# An antibody interface on a Pseudomonas Arm domain

A tyrosine stands at the end of a helix in the target, an Arm DNA-binding domain-containing protein from Pseudomonas, where both chains of an antibody Fv can reach it. Around it lie a hydrophobic patch, a cluster of arginines and a loop bearing an aspartate. All structures and effects described here come from a structural model and, however plausible, have not been checked by experiment.

Target sequence: MGTRMPLTALQVKNAAPRERDYGLADGGGLFLWIRAAGGKSWRFRFRLDAKQSHISLGTVDKVTLAQARGGCARFRRRLLRSYYQ

Starting antibody: VH: DVQLQESGPSLVKPSQTLSLTCSVTGDSDSVFFLSWIRKFPGNRLEYMGYVIGSDLLHYNPSLKSRISITRDTSKNQYYLDLNSVTTEDTATYYCANVLLVYWGQGTLVTVSA VL: DIVLTQSPATLSVTPGNSVSLSCRASQSVSNYLHWYQQKSHESPRLLIKAASTRMSGIPSRFSGSGSGTDFTLSINSVETEDFGMYFCQQTYSSSRTFGGGTKLEIK

Predicted starting complex, target first:
Amino acid sequence: MGTRMPLTALQVKNAAPRERDYGLADGGGLFLWIRAAGGKSWRFRFRLDAKQSHISLGTVDKVTLAQARGGCARFRRRLLRSYYQ
Amino acid sequence: DVQLQESGPSLVKPSQTLSLTCSVTGDSDSVFFLSWIRKFPGNRLEYMGYVIGSDLLHYNPSLKSRISITRDTSKNQYYLDLNSVTTEDTATYYCANVLLVYWGQGTLVTVSA
Amino acid sequence: DIVLTQSPATLSVTPGNSVSLSCRASQSVSNYLHWYQQKSHESPRLLIKAASTRMSGIPSRFSGSGSGTDFTLSINSVETEDFGMYFCQQTYSSSRTFGGGTKLEIK
Repeated sequence: MGTRMPLTALQVKNAAPRERDYGLADGGGLFLWIRAAGGKSWRFRFRLDAKQSHISLGTVDKVTLAQARGGCARFRRRLLRSYYQ
Repeated sequence: DVQLQESGPSLVKPSQTLSLTCSVTGDSDSVFFLSWIRKFPGNRLEYMGYVIGSDLLHYNPSLKSRISITRDTSKNQYYLDLNSVTTEDTATYYCANVLLVYWGQGTLVTVSA
Repeated sequence: DIVLTQSPATLSVTPGNSVSLSCRASQSVSNYLHWYQQKSHESPRLLIKAASTRMSGIPSRFSGSGSGTDFTLSINSVETEDFGMYFCQQTYSSSRTFGGGTKLEIK
């Protein structure tokens, strides 16, 4: 159902606004957030102990899919080294 | 290995802003999750807040109107600003990371007229 | 906010004897409960994470137990370097609160 497969750059480019904000998952906590107003941004969702948190990795016009994946991997690595040593 | 060192004034007057710096030497990835903690006279510890990278912040609700935690990645420094201090803010201030495994030495800040 | 209540506030012990320090949470924190030691003029030192996991370099005479709301730090055969303050901390909630501490002192 949906996004067990990673996103493609074309899917990112072609994702259209809907009546409500929505997300398309890339995997590993990374997802594309599409605002009803038309903006698209990358978000990374992760757990910190018992709580779920997220960060923005930037907008699609400034950050490519490959860069967003790299940002997620880098954030995850640094969090592991900083928090879960 | 990583070392943390707090620096800043040891005396601050009531109503002023207390500003402290945490300087990091060594493996800066180990302080990607950085916390500020203070110890009051009488040995009570208070978790003040944290920053993860430059992007995710959390402040203790009792301080959230007065506290700011920021980072300068180019200098490997973290900053604590606490506005509108009173004598009740007299404490030893620490920066720490990673479930508080690495701690700075602490710096005593006295708030007094 | 999750309140952590440590008891006793002060514990006097002769070196060689064993002690147990209590930390009780006002609501369940699962196993997100950690123990610190702070000696005079030193920074706090993490002893036990996640209720029972002893940190590298911490002597085996320290052990932690419990889950949910009731937690215990045990010190078998207290040594003179063990005197000081002991704090519990929860990281279940983002407030990451500390307990009020137990002072371990020589008797």

Residues are numbered sequentially along each chain. Antibody residues are marked VH or VL, and numbered residues with neither mark belong to the target. Each mutant is compared with the parent sequence, meaning the best design up to that point.

## The helix end and the aspartate loop

The tyrosine is Tyr83. In the starting design, VH Phe33, VH Val98, VH Leu99 and VL Arg96 gather around it, while VL Thr91 and VL Arg96 engage Asp49 in the loop.

The first mutant changes VH phenylalanine 33 to tyrosine and VL arginine 96 to valine. Its predicted affinity is much lower, and the model cannot place the antibody reliably. In the parent, VH Phe33 rests against Leu48 and Tyr83 and forms a backbone hydrogen bond with Ser82. VL Arg96 pairs its charge with Asp49 and both touches and hydrogen-bonds to Tyr83. Valine can make neither polar interaction, and tyrosine brings a hydroxyl into largely nonpolar surroundings. Either edit could be responsible, and neither is kept.

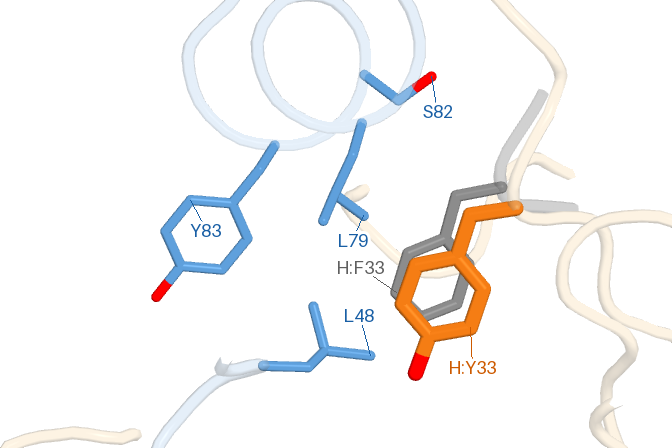
VH phenylalanine 33 to tyrosine beside Leu48, Leu79, Ser82 and Tyr83, with the old side chain gray, the new one orange and target residues blue. Only one of the repeated predictions is pictured each time, with dashes for its possible hydrogen bonds; the description keeps to bonds found in a majority of the models.

Changing VH serine 30 to threonine, VL tyrosine 32 to histidine and VL threonine 91 to valine lowers predicted affinity, again leaving the binding mode uncertain. VH Ser30 only grazes Arg81 and Ser82, whereas VL Tyr32 lies against Asp49 and Ala50, and VL Thr91 hydrogen-bonds to Asp49. Valine has the shape of threonine but no hydroxyl to offer a carboxylate. That is a plausible cost, although the three edits cannot be separated. The parent stays.

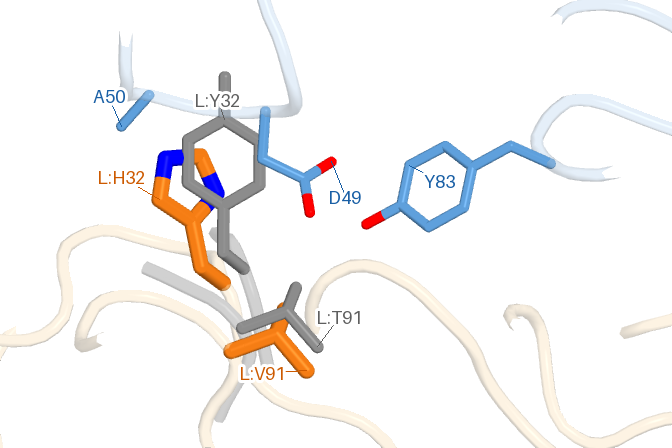
VL tyrosine 32 to histidine and VL threonine 91 to valine near Asp49, Ala50 and Tyr83, with the mutant laid onto the parent's pose.

With VH asparagine 97 to leucine as the only edit, predicted affinity is lower and no dependable complex emerges. The asparagine makes only marginal contact with Ser82, so direct contacts do little to explain the loss. Its amide may suit the polar end of the helix or help shape CDR-H3. Asparagine is retained.

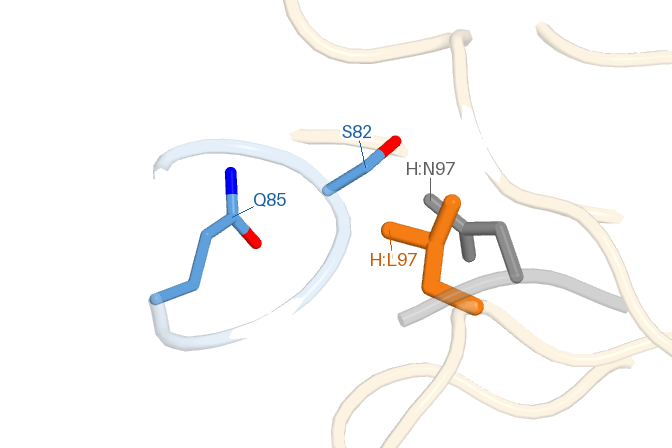
VH asparagine 97 to leucine near Ser82 and Gln85.

The next mutant combines VH serine 30 to alanine with VL tyrosine 32 to phenylalanine, and predicted affinity is essentially unchanged. Alanine brushes Arg81 and Ser82 as serine does, and the phenylalanine ring still covers Asp49 and Ala50. Elsewhere, VH Ile52 picks up a contact with Phe46. Both edits remove a hydroxyl, and neither group appears essential in this parent, but the edits are not carried forward.

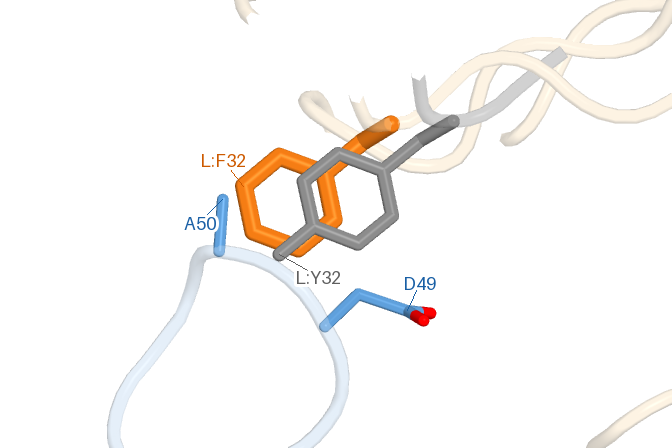
VL tyrosine 32 to phenylalanine beside Asp49 and Ala50.

## The hydrophobic patch and CDR-H1

Phe46, Leu48 and Ile55 from the strands join Phe75 and Leu79 from the helix to form a nonpolar surface. Arg77, Arg78 and Arg81 lie along the same helix.

Three edits come together here: VH isoleucine 52 to leucine, VH leucine 56 to valine and VH leucine 99 to alanine. Predicted affinity is higher. VH Ile52 contacts Leu48, Phe75 and Leu79, while its replacement meets Phe46, Ile55 and Phe75. The shorter VH Val56 gives up the contact with Ile55, but VH Asp55 now touches that residue and VH Leu57 reaches Phe46. VH Ala99 still meets Tyr83, and VL Arg96 loses its salt bridge to Asp49.

Leucine branches farther from the backbone than isoleucine, and this change of shape, with less bulk elsewhere, may let CDR-H2 settle better against the strands. No single edit can be credited. All three enter the parent sequence.

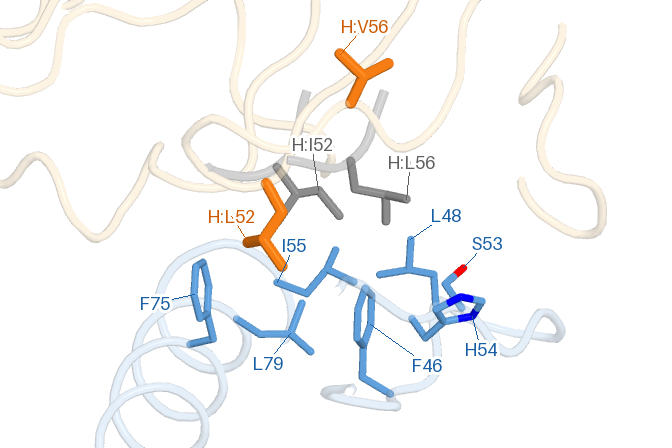
VH isoleucine 52 to leucine and VH leucine 56 to valine, shown with Phe46, Leu48, Ile55, Phe75 and Leu79.

Predicted affinity is lower for the mutant carrying VH aspartate 27 to glutamate, VH aspartate 29 to alanine and VH serine 30 to histidine. Glutamate preserves the salt bridge to Arg81. Alanine, however, cannot replace VH Asp29, which lies against Arg78 and Arg81 and forms a salt bridge with Arg78. The backbone hydrogen bonds that VH Ser30, VH Phe32 and VH Phe33 make with Ser82 in this parent also disappear. The loop probably suffers both from the lost charge and from a poorer fit to the helix, and the edits are dropped.

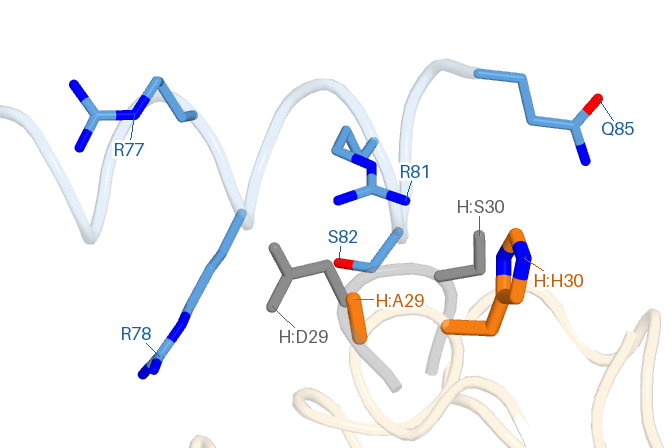
VH aspartate 29 to alanine and VH serine 30 to histidine near Arg77, Arg78, Arg81 and Ser82.

VH phenylalanine 32 to glutamine, together with VH leucine 57 to asparagine, gives a far lower predicted affinity and no trustworthy pose. In the parent, VH Phe32 leans on Phe75 and Arg78, and VH Leu57 on Phe46. An aromatic ring suits both a neighbouring ring and the long side chain of arginine. Amides would shed water at these spots with few partners to compensate, which may explain the loss. The parent stands.

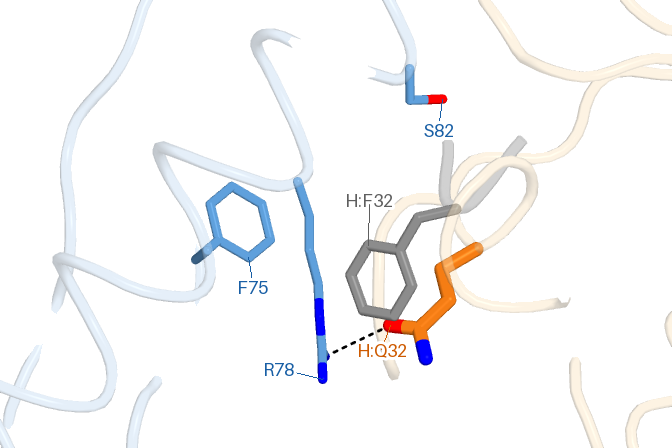
VH phenylalanine 32 to glutamine beside Phe75, Arg78 and Ser82.

Changing VH valine 31 to isoleucine lowers predicted affinity. Either side chain only skims Ser82, and VL Arg96 even regains its salt bridge to Asp49, so the contacts do not account for the result. The extra carbon may crowd CDR-H1 itself. Valine remains.

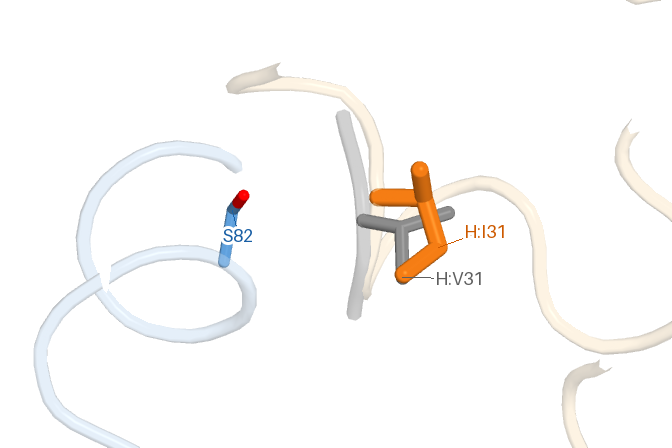
VH valine 31 to isoleucine near Ser82.

When VH phenylalanine 33 is changed to leucine, predicted affinity is higher. Leucine keeps the contacts with Leu48 and Tyr83 and the backbone hydrogen bond with Ser82, while giving up the ring's contact with Leu79. Because the edit is made alone, the gain belongs to it. A smaller, more flexible nonpolar side chain seems to fit this space better, even though it touches less of the target. This mutant becomes the parent sequence.

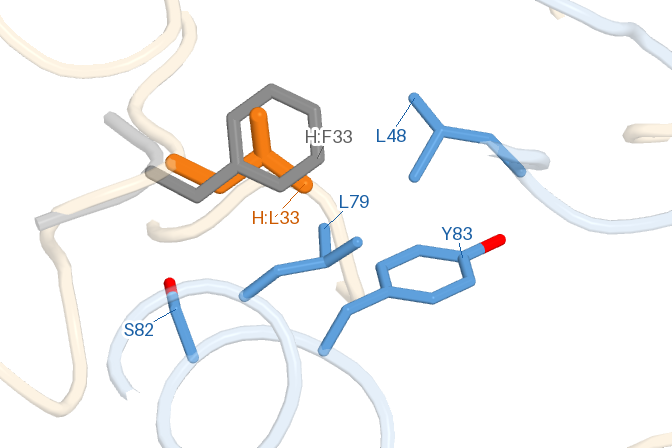
VH phenylalanine 33 to leucine among Leu48, Leu79, Ser82 and Tyr83.

A mutant with VH phenylalanine 32 to aspartate, VH leucine 57 to asparagine and VH valine 98 to threonine has much lower predicted affinity, and its position on the target is unresolved. The original side chains meet Phe75 and Arg78, Phe46, and Tyr83, respectively. Aspartate might in principle pair with Arg78, but it cannot cover Phe75. The asparagine edit also occurs in the glutamine mutant above, so the two results do not separate VH positions 32 and 57. They suggest only that making these contacts polar together is costly. None of the edits is kept.

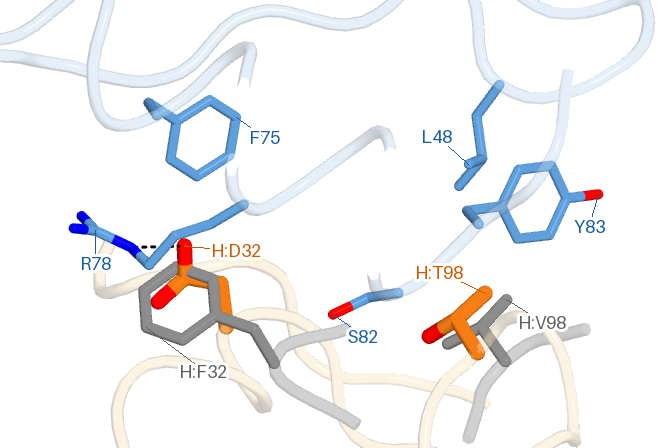
VH phenylalanine 32 to aspartate and VH valine 98 to threonine, shown with Leu48, Phe75, Arg78, Ser82 and Tyr83.

## CDR-H3 and the end of the helix

VH valine 101 to asparagine and VH tyrosine 102 to tryptophan together raise predicted affinity. Neither position makes a lasting contact with the target, before or after. Instead, VH Leu100 comes to rest against Ser82, and VH Leu52 trades Ile55 for Leu79. VH Ser30 and VH Phe32 lose their backbone hydrogen bonds with Ser82. The benefit is presumably indirect, perhaps through a change in how the base of CDR-H3 supports the loop. Both edits join the parent sequence.

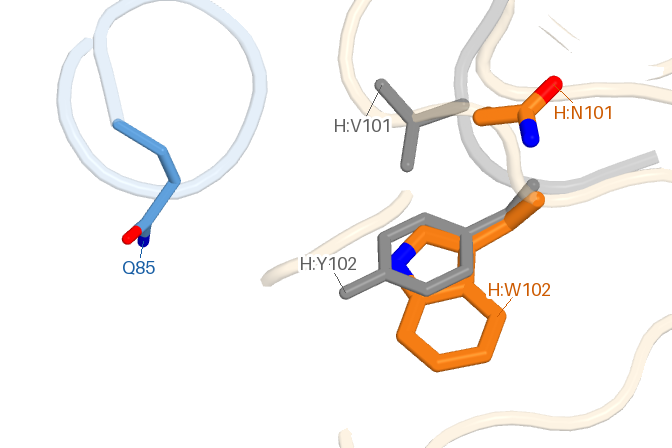
VH valine 101 to asparagine and VH tyrosine 102 to tryptophan, shown with Gln85.

Changing VH alanine 99 to serine leaves predicted affinity about level. Serine keeps the contact with Tyr83 and also touches Tyr84, but its hydroxyl gains no hydrogen bond to the target. The position appears to accept either small side chain, and alanine stays.

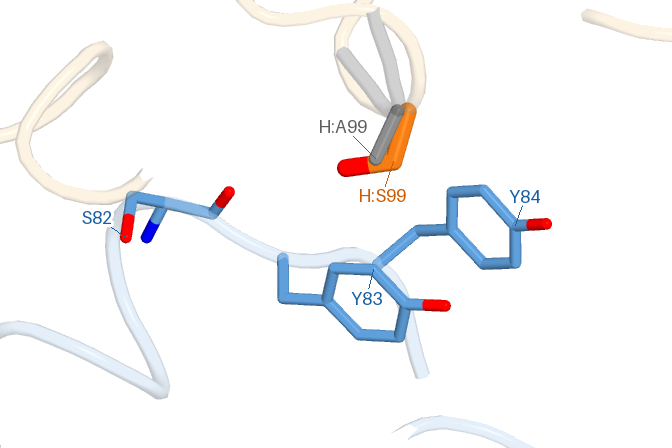
VH alanine 99 to serine beside Ser82, Tyr83 and Tyr84.

VH asparagine 97 to leucine returns on the current parent, and predicted affinity is much lower. By now the asparagine hydrogen-bonds to the backbone of Ser82, whereas leucine makes no sustained contact. CDR-H1 also loosens: VH Asp27 and VH Asp29 lose interactions with Arg81, and VH Phe32 leaves Phe75. New contacts from VL Thr91 and VL Arg96 to Asp49 do not compensate. Backbone carbonyls at the end of a helix often lack partners, so a small amide is a natural fit here. The new hydrogen bond may explain why the edit costs more than before, and asparagine is again retained.

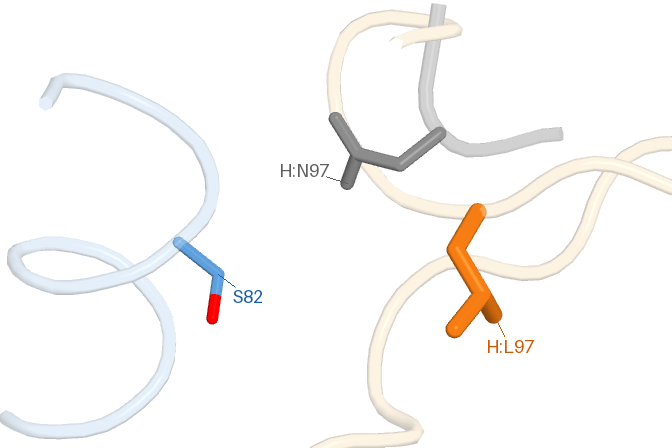
VH asparagine 97 to leucine beside Ser82.

## The charged edges of the site

Predicted affinity is far lower after VL threonine 91 is changed to isoleucine. The hydrogen bond to Asp49 gives way to simple contact between a hydrocarbon and the charged residue, and VL Arg96 loses its hold on Tyr83. In the heavy chain, VH Ser30 and VH Phe32 recover their bonds with Ser82, but VH Arg71 comes near the like charge of Arg78. This single edit suggests that a compact hydroxyl-bearing side chain both satisfies Asp49 and leaves room for VL Arg96. Threonine is kept.

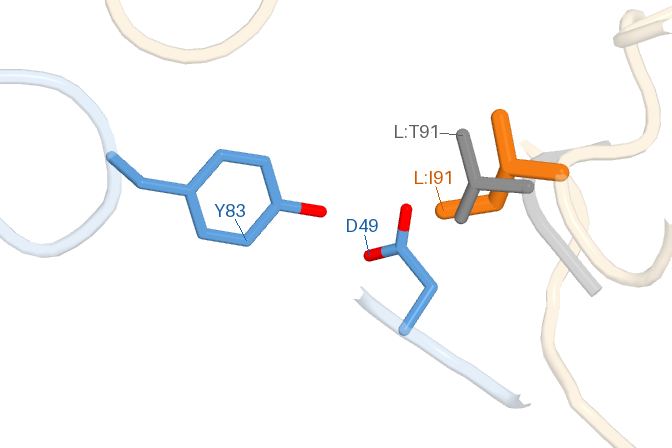
VL threonine 91 to isoleucine near Asp49 and Tyr83.

The mutant with VH aspartate 29 to leucine and VL tyrosine 92 to glutamine has lower predicted affinity. In this parent, VH Asp29 forms salt bridges with Arg77, Arg78 and Arg81. Leucine still lies against the latter two but cannot balance their charge. Glutamine scarcely reaches Ala50, which the tyrosine covers, and VH Leu52 slips away from Leu79. The result echoes that with alanine at VH position 29, though neither mutant tests the aspartate alone. The parent is unchanged.

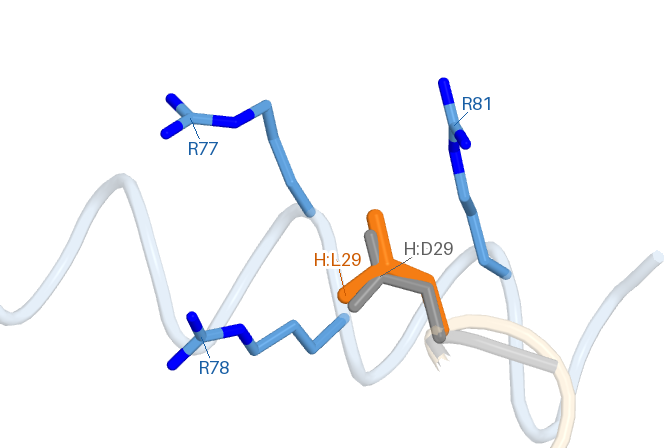
VH aspartate 29 to leucine beside Arg77, Arg78 and Arg81.

Changing VH leucine 100 to aspartate makes predicted affinity much lower. Leucine rests against Ser82, but the aspartate forms salt bridges with Arg78 and Arg81, and the antibody shifts on the target. VH Tyr50 now meets Leu48 and Asp49, and VL Lys49 hydrogen-bonds to the backbone of Arg81. Meanwhile, VH Asp27 loses its salt bridge and VH Asp29 its close fit against the arginines. The new acid appears to compete with CDR-H1 for the same partners, so attractive local contacts come at the expense of the whole arrangement. Leucine stays.

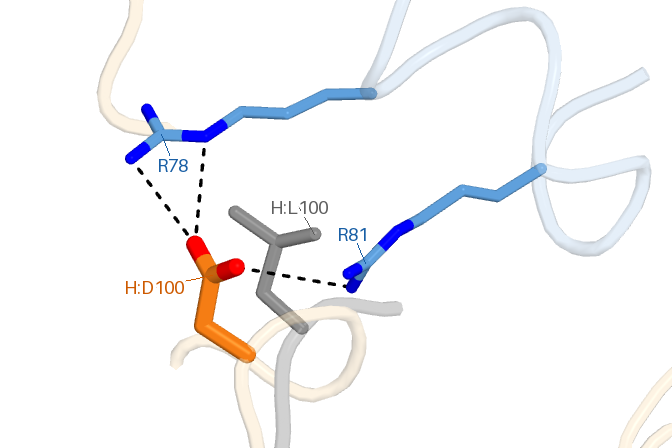
VH leucine 100 to aspartate with Arg78 and Arg81, the parent laid onto the mutant's pose.

VH leucine 33 to lysine, paired with VL threonine 91 to glutamine, also gives a much lower predicted affinity, and the model settles on no clear pose. Lysine would put a charge where leucine meets the ring of Tyr83. Glutamine can donate a hydrogen bond, but it may be too long to take threonine's place beside Asp49. Either could disturb the interface, and both are discarded.

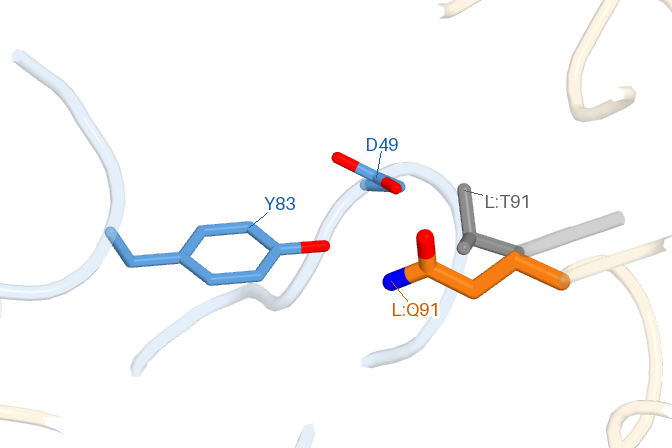
VL threonine 91 to glutamine near Asp49 and Tyr83, with the mutant laid onto the parent's pose.

## What this target wants

The best design overall is the parent sequence containing VH Leu33, Leu52, Val56, Ala99, Asn101 and Trp102, with VL unchanged. Its predicted affinity is much higher than that of the starting antibody, and its interface is modelled with confidence.

Final antibody: VH: DVQLQESGPSLVKPSQTLSLTCSVTGDSDSVFLLSWIRKFPGNRLEYMGYVLGSDVLHYNPSLKSRISITRDTSKNQYYLDLNSVTTEDTATYYCANVALNWWGQGTLVTVSA VL: DIVLTQSPATLSVTPGNSVSLSCRASQSVSNYLHWYQQKSHESPRLLIKAASTRMSGIPSRFSGSGSGTDFTLSINSVETEDFGMYFCQQTYSSSRTFGGGTKLEIK

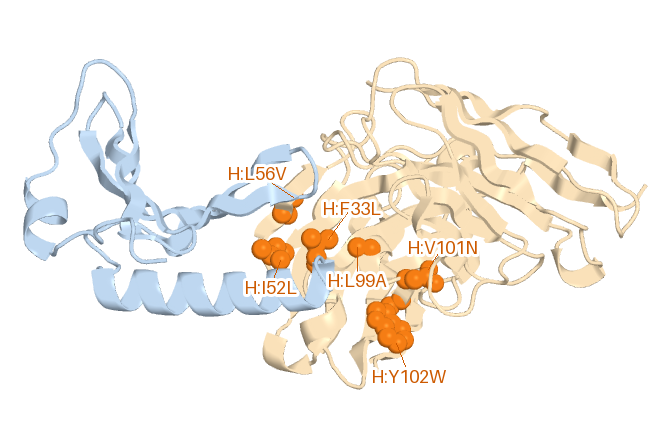
The final complex, with the target pale blue, the antibody pale orange and side chains that differ from the start shown as orange spheres.

The predictions favor nonpolar side chains over the hydrophobic patch, with VH Phe32 against Phe75 and Arg78, VH Leu52 among Phe46, Phe75 and Leu79, and VH Leu57 on Phe46. Beside Tyr83, they prefer leucine to phenylalanine at VH position 33 and accept alanine or serine at VH position 99. VH Asn101 and VH Trp102 help as a pair from outside the contact surface.

The favored polar contacts are precisely placed. VH Asn97 bonds to the backbone of Ser82, VL Thr91 to Asp49 and VL Arg96 to Tyr83, while the acidic VH Asp27 and VH Asp29 face the arginine cluster. Aromatic rings at VL positions 32 and 92 cover the loop. Single edits give the clearest support to VH Leu33, VH Asn97, VH Leu100 and VL Thr91, while most other preferences rest on combined edits.

The predictions argue against polar side chains on the hydrophobic patch, hydrocarbon replacements for VH Asn97 or VL Thr91, extra bulk at VH position 31, and an acid at VH position 100. On this target, a new salt bridge is worth having only if the rest of the interface stays in place.